# Editing a minibinder against a chorismate mutase domain-containing protein

Target sequence: MMIDDLRGQIDVLDKKILSLLKERFVIAQQIGDLKKGNDLPVVDEDREALILKKLAEVSIKEGLNPDFVCSVYELIFKESRRLQC

Starting binder sequence: SEEEDLWTFRAYRRIFAPYVRAYERKGGELSPDIRRRAEEAERDAESGSGVSAKELAARFKALVDELDPLL

Predicted structure:
């Protein structure tokens, strides 16, 4: 197996990652719209903390770096909050 | 491995602060025991204390796990 074949596989995975991020942001925006329509606060730090704990647990089980995963999701939460405002 | 223990320690330390804030937003107050253990863990994490990453990971995980059912 050549390095270029592996790079091609990474390119495919990167497109899938971006597609899933887009879907997540669309849903986050829909949640934000519902919160505004029902007079609910946009920011839910408590929910985000619970998600981080769960992601750390899953990351450890799957052999991923949980600190890295949490860092990625903090950025995702920041963008999700921006979209919901 | 030690590297994996460092990752776990940093993750749970990162999670602990928002867990405390969530608990306090619900009107909770940290017990003296949890407050003492949290202060000790943060001190040992910041200084050249000689405390292992494995022990720090266990301490922060325990603190998060003890607050979890209160949320």

The target is a chorismate mutase domain-containing protein from unclassified Candidatus Peregrinibacteria, possibly just one domain of it. The site is mostly helical: the target's Ala49, Leu50, Leu52, Ala56, Ile60, Pro66 and Cys70 offer nonpolar surface, alongside the positive Lys53 and the acidic Glu45, Asp46, Glu57, Asp67 and Glu74. The 71-residue minibinder lays its first helix along this site, while its third helix meets the target's Lys53.

Every structure here, and every gain, loss or neutral effect, is computed rather than measured. Each round edits the best design so far, called the baseline.

## Round 1

Q: Is Ala11→Leu + Arg21→Leu predicted to harm binding?

A: Yes, severely. In the baseline's first helix, Ala11 rests against the target's Pro66 and Asp67, and Arg21 forms a salt bridge with the target's Glu45. The variant cannot be placed reliably on the target. Leucine may crowd position 11, and it cannot pair charges at position 21, but the two effects cannot be separated. Neither edit is kept.

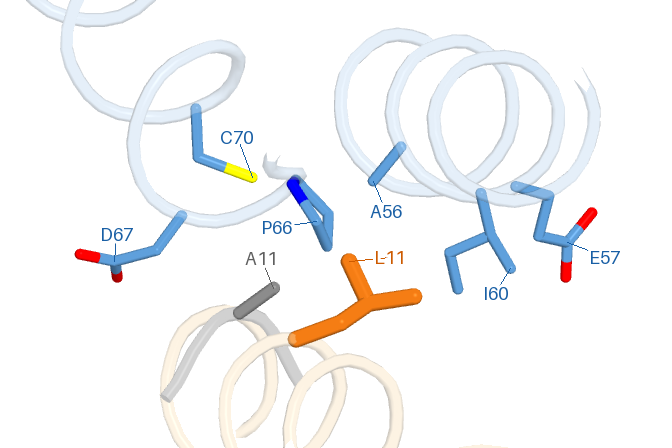
Ala11→Leu, with the old side chain gray, the new one orange and target residues, including Pro66 and Asp67, blue. In every panel, a dashed line is a polar contact in that particular model; the text follows the consensus of the predictions, so the two can differ.

## Round 2

Q: Could you advise whether Tyr19→His + Arg25→Asn weakens or strengthens the binder's predicted grip?

A: It strengthens the predicted grip. Both positions lie in the first helix. Tyr19 touches the target's Ala49, Leu50 and Lys53, whereas the smaller histidine keeps only Ala49. Arg25 forms salt bridges with the target's Glu45 and Asp46, whereas asparagine hydrogen-bonds to Glu45.

Elsewhere, the binder's Arg14 and Ile15 gain the target's Cys70 and Ala22 gains its Glu45, while Pro18 leaves its Ala49. Shorter side chains may let the helix settle more favorably, though neither edit can be credited alone. Both enter the baseline.

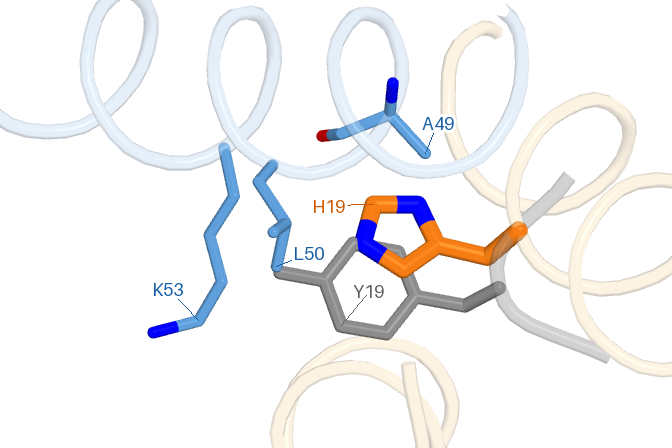
Tyr19→His beside the target's Ala49, Leu50 and Lys53.

## Round 3

Q: Is the Trp7→Asn + Thr8→Ala variant expected to bind more tightly than the baseline?

A: No, it is expected to bind far less tightly. Early in the first helix, Trp7 lies against the target's Asn65 and Pro66, and Thr8 grazes its Ile60 and Pro66. Asn7 keeps Pro66 and hydrogen-bonds to the target's backbone at Ser59 and Leu64, while Ala8 meets Ile60.

The binder's Ala11 and Tyr12 also find new partners, but Arg10 and Ala11 lose the target's Asp67, and Arg14 loses its Ser71. This suggests a shift of the helix that costs more than the new hydrogen bonds return. The baseline stays.

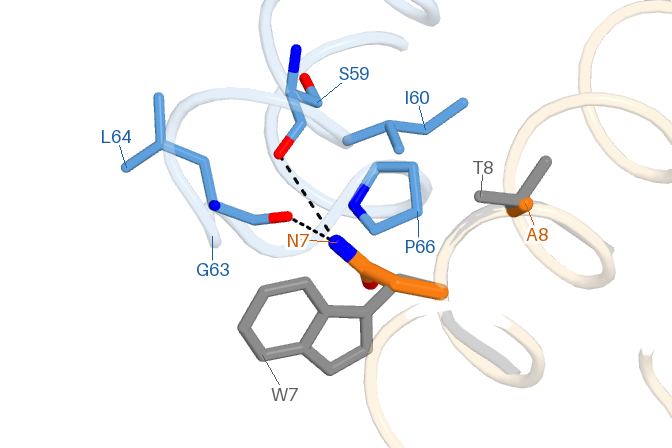
Trp7→Asn + Thr8→Ala near the target's Ser59, Ile60, Leu64 and Pro66, with the old binder laid onto the new pose.

## Round 4

Q: Say we put Arg14→Asn + Lys26→Asp into the binder. Gain, loss, or no real change in predicted binding?

A: A large predicted loss. In the first helix, Arg14 forms salt bridges with the target's Asp67 and Glu74, and Lys26 pairs with its Asp46. The variant has no dependable bound arrangement. Removing both positive charges, and putting a negative one beside an acidic target residue, probably spoils the charge match. The edits are dropped.

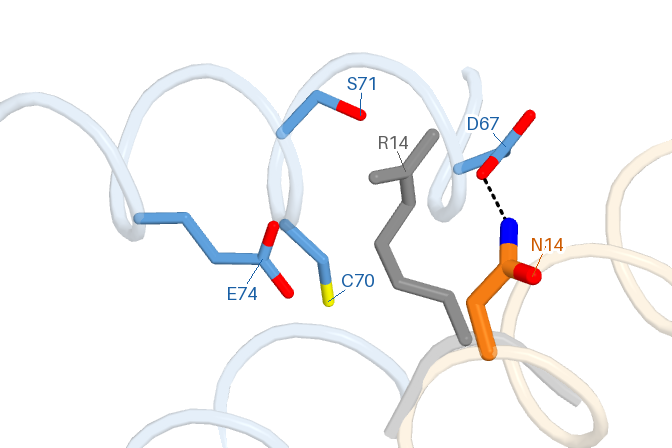
Arg14→Asn with the target's Asp67, Cys70, Ser71 and Glu74.

## Round 5

Q: Does Ile15→Met + Val64→Lys improve predicted binding?

A: No, it makes predicted binding much worse. Ile15, in the first helix, sits against the target's Leu52, Lys53 and Cys70, and Val64, in the third, touches the same Lys53. No convincing complex emerges after the edits. Flexible methionine may fit less well than branched isoleucine, or the new lysine may repel the target's lysine. Neither is retained.

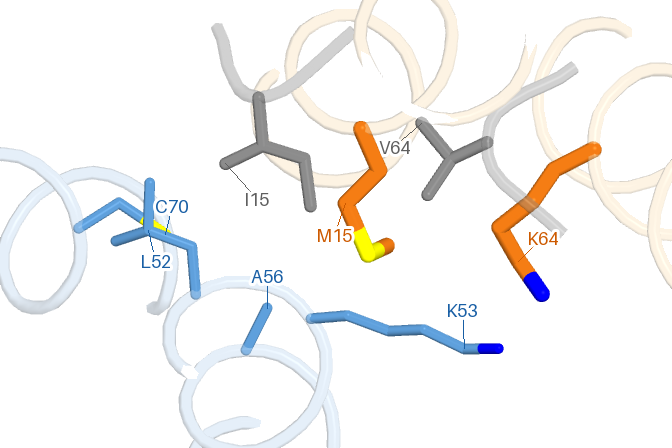
Ile15→Met + Val64→Lys with the target's Leu52, Lys53, Ala56 and Cys70.

## Round 6

Q: Is Glu42→Gln predicted to be harmful to binding?

A: No, the prediction is roughly neutral. Position 42 lies in the binder's second helix, and neither glutamate nor glutamine makes lasting contact with the target there. That probably explains why removing the charge matters little. The baseline keeps Glu42.

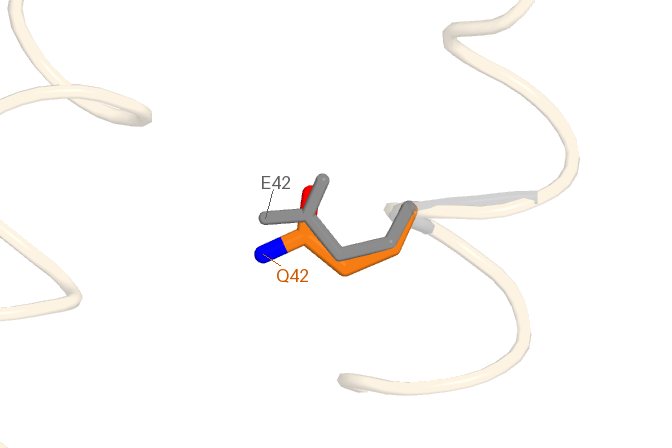
Glu42→Gln, with no target residue close enough to be drawn.

## Round 7

Q: Could you tell me whether Thr8→Met + Asp68→Lys weakens or strengthens the modelled grip?

A: It greatly weakens the modelled grip. The first helix's Thr8 only brushes the target's Ile60 and Pro66, while the third helix's Asp68 rests against its Lys53. The variant's placement is uncertain. Facing one lysine with another could cause repulsion, and methionine's extra length could also interfere. The baseline is unchanged.

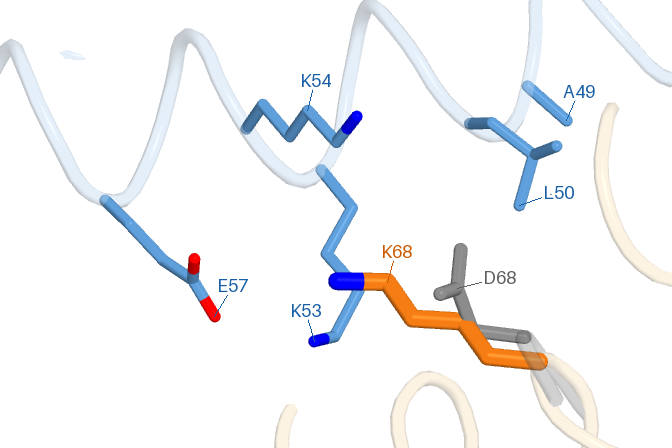
Asp68→Lys near the target's Leu50, Lys53 and Lys54, with the variant laid onto the earlier design's pose.

## Round 8

Q: Is the Tyr12→Leu variant predicted to bind more tightly than the baseline?

A: No, the prediction is much weaker binding. Tyr12, in the first helix, only skims the target's Ala56, Glu57 and Ile60, yet with leucine the binder finds no reliable position. Such light contacts do not explain so large a loss. The aromatic ring might support the binder's own structure. Tyr12 stays.

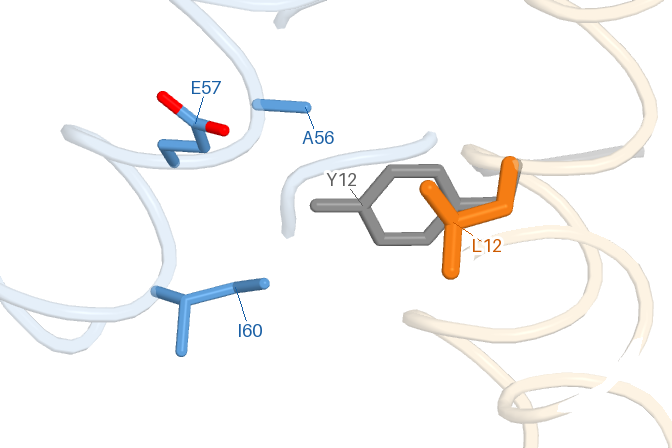
Tyr12→Leu beside the target's Ala56, Glu57 and Ile60.

## Round 9

Q: Say the binder carries Trp7→Lys + Arg14→Ala. Gain, loss, or no real change in computed binding?

A: A large computed loss. In the first helix, position 7 trades the target's Asn65 and Pro66 for Ile60. Ala14 scarcely reaches the target's Asp67 and Cys70, and arginine's salt bridges to Asp67 and Glu74 are gone. The binder's Arg10 and Ala11 also leave Asp67, and its Ile15 leaves Cys70.

As in round 4, this points to a need for a long, positive side chain at position 14, although a second edit again clouds the cause. Both edits are discarded.

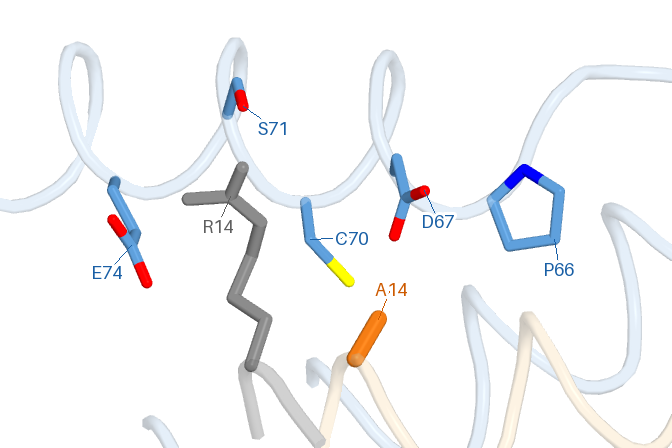
Arg14→Ala with the target's Asp67, Cys70, Ser71 and Glu74.

## Round 10

Q: Does Lys26→Asn + Leu71→Glu improve modelled binding?

A: No, modelled binding worsens. Late in the first helix, Lys26's salt bridge to the target's Asp46 becomes a hydrogen bond from asparagine. Leu71, in the binder's terminal loop, touches the target's Asp46 and Leu50, whereas glutamate holds no stable contact. A negative side chain plausibly suits neither that aspartate nor that leucine. The baseline stands.

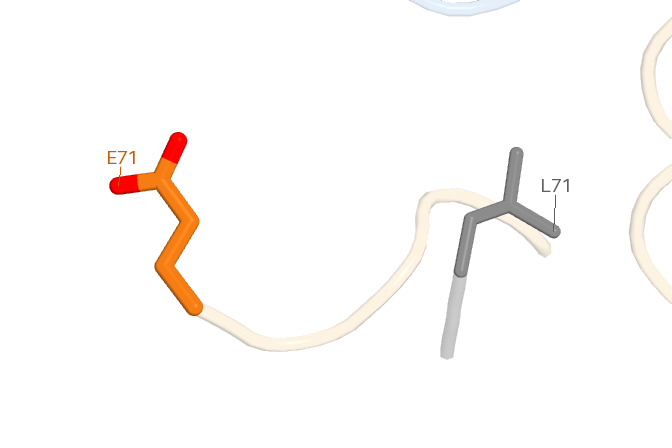
Leu71→Glu, with the old binder laid onto the new pose and no target residue near enough to be drawn.

## Round 11

Q: Is Tyr12→Asn + Pro18→Asn expected to harm binding?

A: Yes, the expected harm is large. In the first helix, Asn12 loses tyrosine's faint contact with the target's Ala56, Glu57 and Ile60. Asn18 preserves proline's contact with the target's Leu52 and adds a hydrogen bond to its Glu74. These contacts do not account for the decline, though round 8 makes the loss of Tyr12 a plausible cause. Neither edit goes forward.

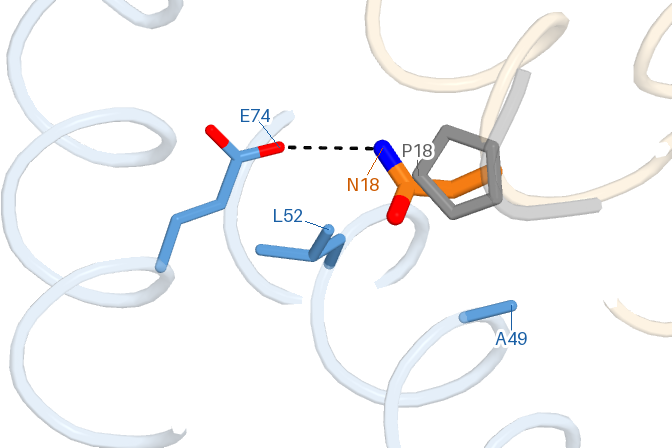
Pro18→Asn with the target's Ala49, Leu52 and Glu74.

## Round 12

Q: Could you advise whether Ala11→Arg weakens or strengthens the predicted grip?

A: It sharply weakens the predicted grip. Alanine's methyl group, on the first helix, sits against the target's Pro66 and Asp67. Arginine could in principle pair with that aspartate, but the variant yields no trustworthy complex. The likely reason is lack of room, whatever the charge. Ala11 remains.

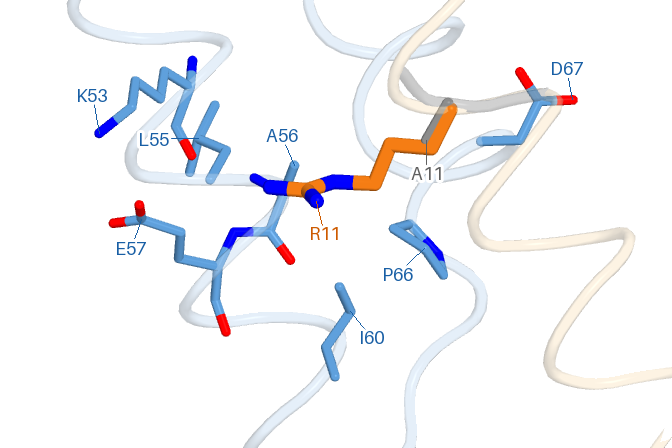
Ala11→Arg near the target's Ala56, Ile60, Pro66 and Asp67, with the variant laid onto the earlier design's pose.

## Round 13

Q: Is the Asp65→Ala variant expected to bind more tightly than the baseline?

A: No, it is expected to bind about as tightly. Asp65, in the third helix, forms a salt bridge with the target's Lys53 but also lies near its negative Glu57. Alanine engages neither, so the lost attraction and the relieved repulsion may cancel. The binder's Tyr12 also settles against the target's Ala56. The baseline keeps Asp65.

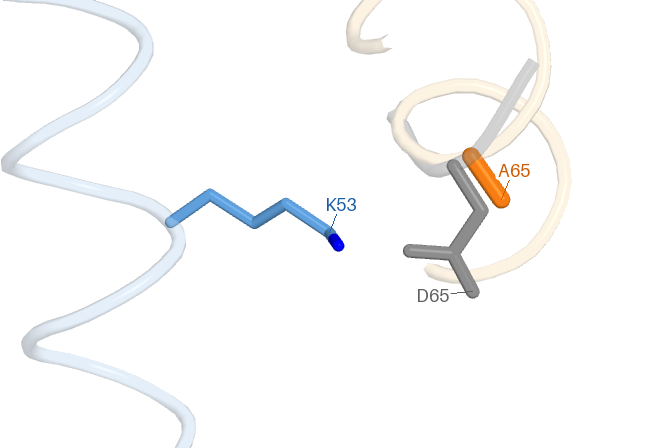
Asp65→Ala beside the target's Lys53.

## Round 14

Q: Say we build Ala11→Leu + Leu71→Val into the binder. Gain, loss, or no real change in predicted binding?

A: A heavy predicted loss. In the baseline, Ala11 meets the target's Pro66 and Asp67, and the terminal Leu71 meets its Asp46 and Leu50. How the variant would sit is unresolved. Crowding at position 11 fits rounds 1 and 12, and valine's shorter reach may add to the damage. Both edits are set aside.

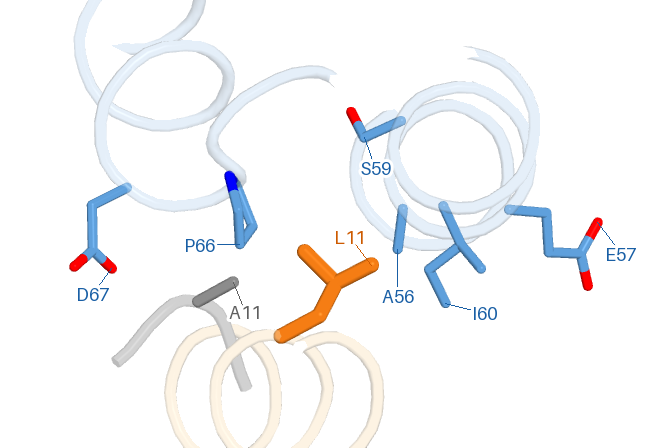
Ala11→Leu among the target's Ala56, Ile60, Pro66 and Asp67.

## Round 15

Q: Does Ala22→Ser + Leu71→Val improve computed binding?

A: No, computed binding is far worse. Ala22, in the first helix, touches the target's Glu45 and Asp46, while serine keeps only Asp46 and hydrogen-bonds to it. In the terminal loop, valine loses leucine's hold on the target's Asp46 and Leu50. The lost packing may outweigh the new hydrogen bond, though serine could carry its own cost. The baseline holds.

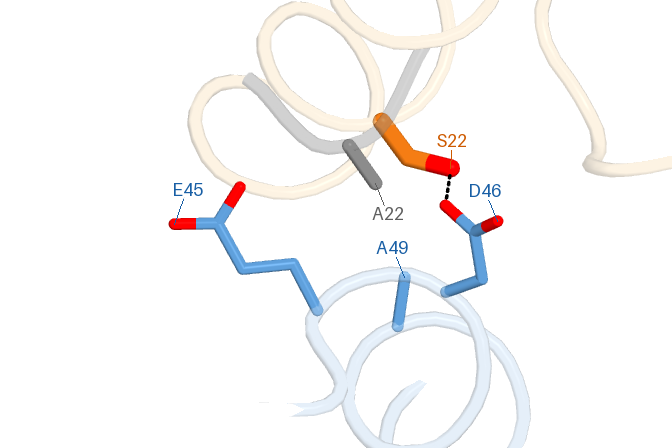
Ala22→Ser with the target's Glu45, Asp46 and Ala49.

## Round 16

Q: Is Thr8→Tyr + Ala11→Phe predicted to harm binding?

A: Yes, the predicted harm is severe. Thr8 lightly touches the target's Ile60 and Pro66, and Ala11, a helical turn away, lies against its Pro66 and Asp67. With aromatic rings at both positions, no credible bound structure appears. Excess bulk again seems likely to keep the first helix from seating. The edits are not kept.

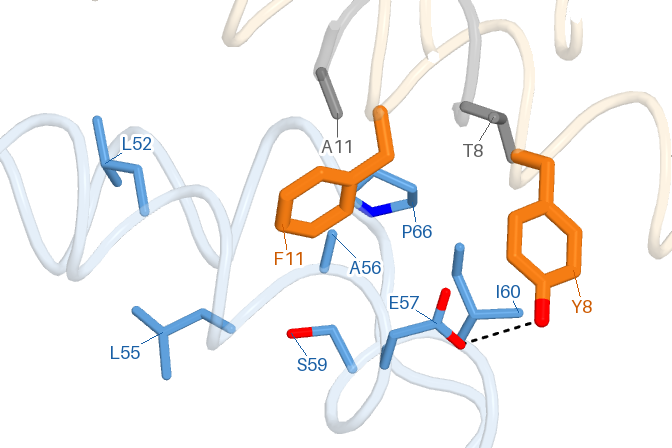
Thr8→Tyr + Ala11→Phe near the target's Leu52, Ala56, Ile60 and Pro66.

## Round 17

Q: Could you tell me whether Asp68→Ser weakens or strengthens the modelled grip?

A: It strengthens the modelled grip. This third-helix position lies against the target's Lys53 both before and after, so the contacts do not explain the gain. A small, neutral, polar side chain may be easier to shield from water than aspartate, which forms no salt bridge in the baseline. Ser68 joins the baseline.

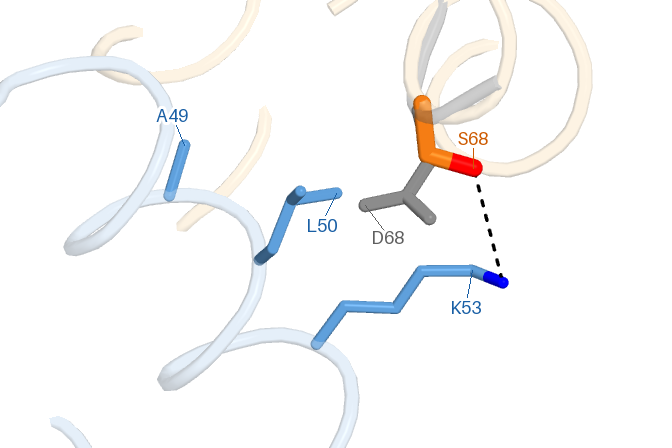
Asp68→Ser beside the target's Ala49, Leu50 and Lys53.

## Round 18

Q: Is the Trp7→Asn + Leu71→Phe variant predicted to bind more tightly than the baseline?

A: Yes, tighter binding is predicted. In the first helix, Asn7 keeps tryptophan's contact with the target's Asn65 but gives up Pro66. In the terminal loop, Phe71 retains leucine's contacts with the target's Asp46 and Leu50 and extends to Ala49. The binder's Lys26 also gains packing against Asp46, while its Ala22 leaves the target's Glu45.

The broad ring plausibly covers this partly nonpolar patch better, but neither edit is tested alone. Trp7→Asn also appears in round 3's loss, so its presence does not decide the outcome. Both edits enter the baseline.

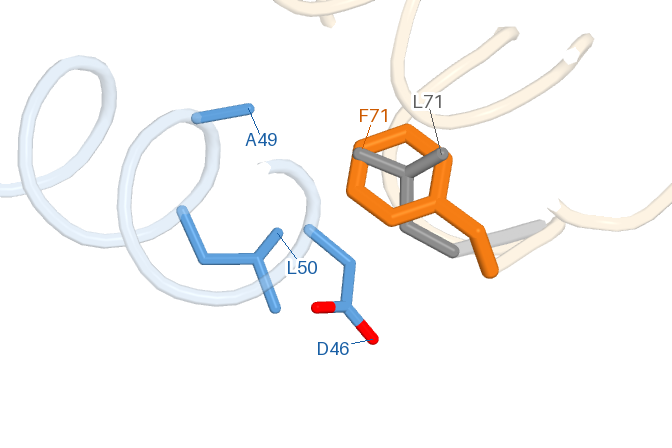
Leu71→Phe with the target's Asp46, Ala49 and Leu50.

## Round 19

Q: Say we introduce Ala22→Lys + Phe71→Thr. Gain, loss, or no real change in predicted binding?

A: A large predicted loss. The first helix's Lys22 keeps alanine's contact with the target's Asp46 and adds Ala49, without forming a salt bridge. The terminal Thr71 loses phenylalanine's contacts with the target's Asp46, Ala49 and Leu50. As with valine, a short, branched side chain seems unable to reach this patch, although lysine may share the blame. Neither edit is kept.

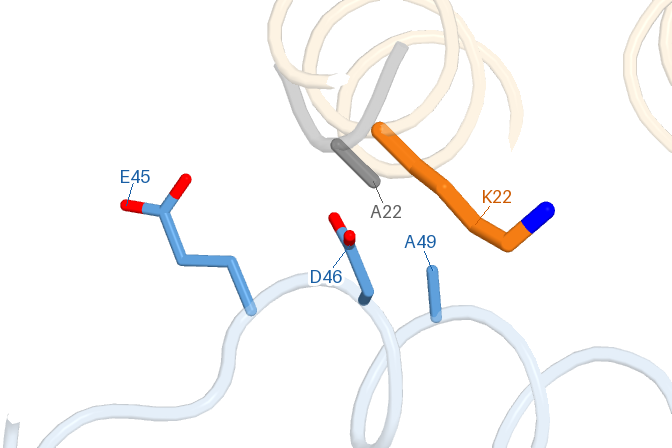
Ala22→Lys beside the target's Glu45, Asp46 and Ala49.

## The resulting design

The best design is the baseline from round 18, carrying Trp7→Asn + Tyr19→His + Arg25→Asn + Asp68→Ser + Leu71→Phe. It is predicted to bind far better than the starting design, and its interface is modelled with confidence.

Final binder sequence: SEEEDLNTFRAYRRIFAPHVRAYENKGGELSPDIRRRAEEAERDAESGSGVSAKELAARFKALVDELSPLF

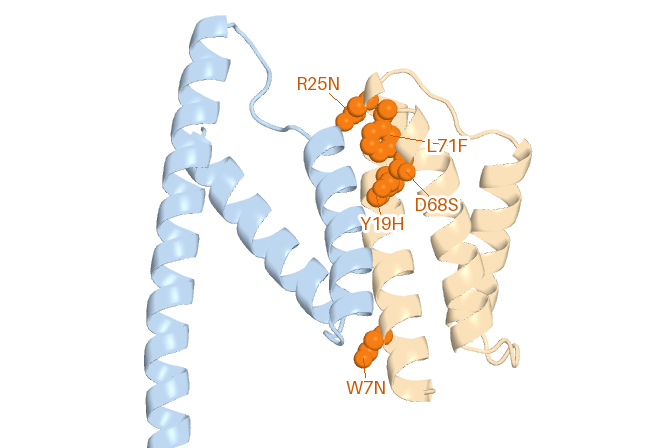
The whole final complex, with the target pale blue, the binder pale orange and side chains that differ from the start as orange spheres.

## What this target wants from a binder

The predictions favor a first helix that offers positive charges to the target's acidic residues and nonpolar side chains to the surface between them. The binder's Arg14 pairs with the target's Asp67 and Glu74, and its Lys26 with the target's Asp46, while its Ile15 and Pro18 cover the target's Leu52. A small alanine is favored at binder position 11, and tyrosine at 12 despite its modest contact. The binder's His19 and Asn25, favored as a pair, hydrogen-bond to the backbone of the target's Ala49 and to its Glu45, respectively. Tryptophan is not essential at binder position 7.

Beyond that helix, the predictions favor a small, neutral serine at binder position 68, facing the target's Lys53, and a large hydrophobic residue at 71, over the target's Asp46, Ala49 and Leu50. Removing the charge at binder position 42 or 65 makes little predicted difference.

The clearest things to avoid in the binder, shown by single edits, are arginine at 11 and leucine at 12. Paired edits also warn, less conclusively, against other bulky residues at 11, losing the positive charges at 14 and 26, placing lysine opposite the target's Lys53, and putting a short or acidic side chain at 71.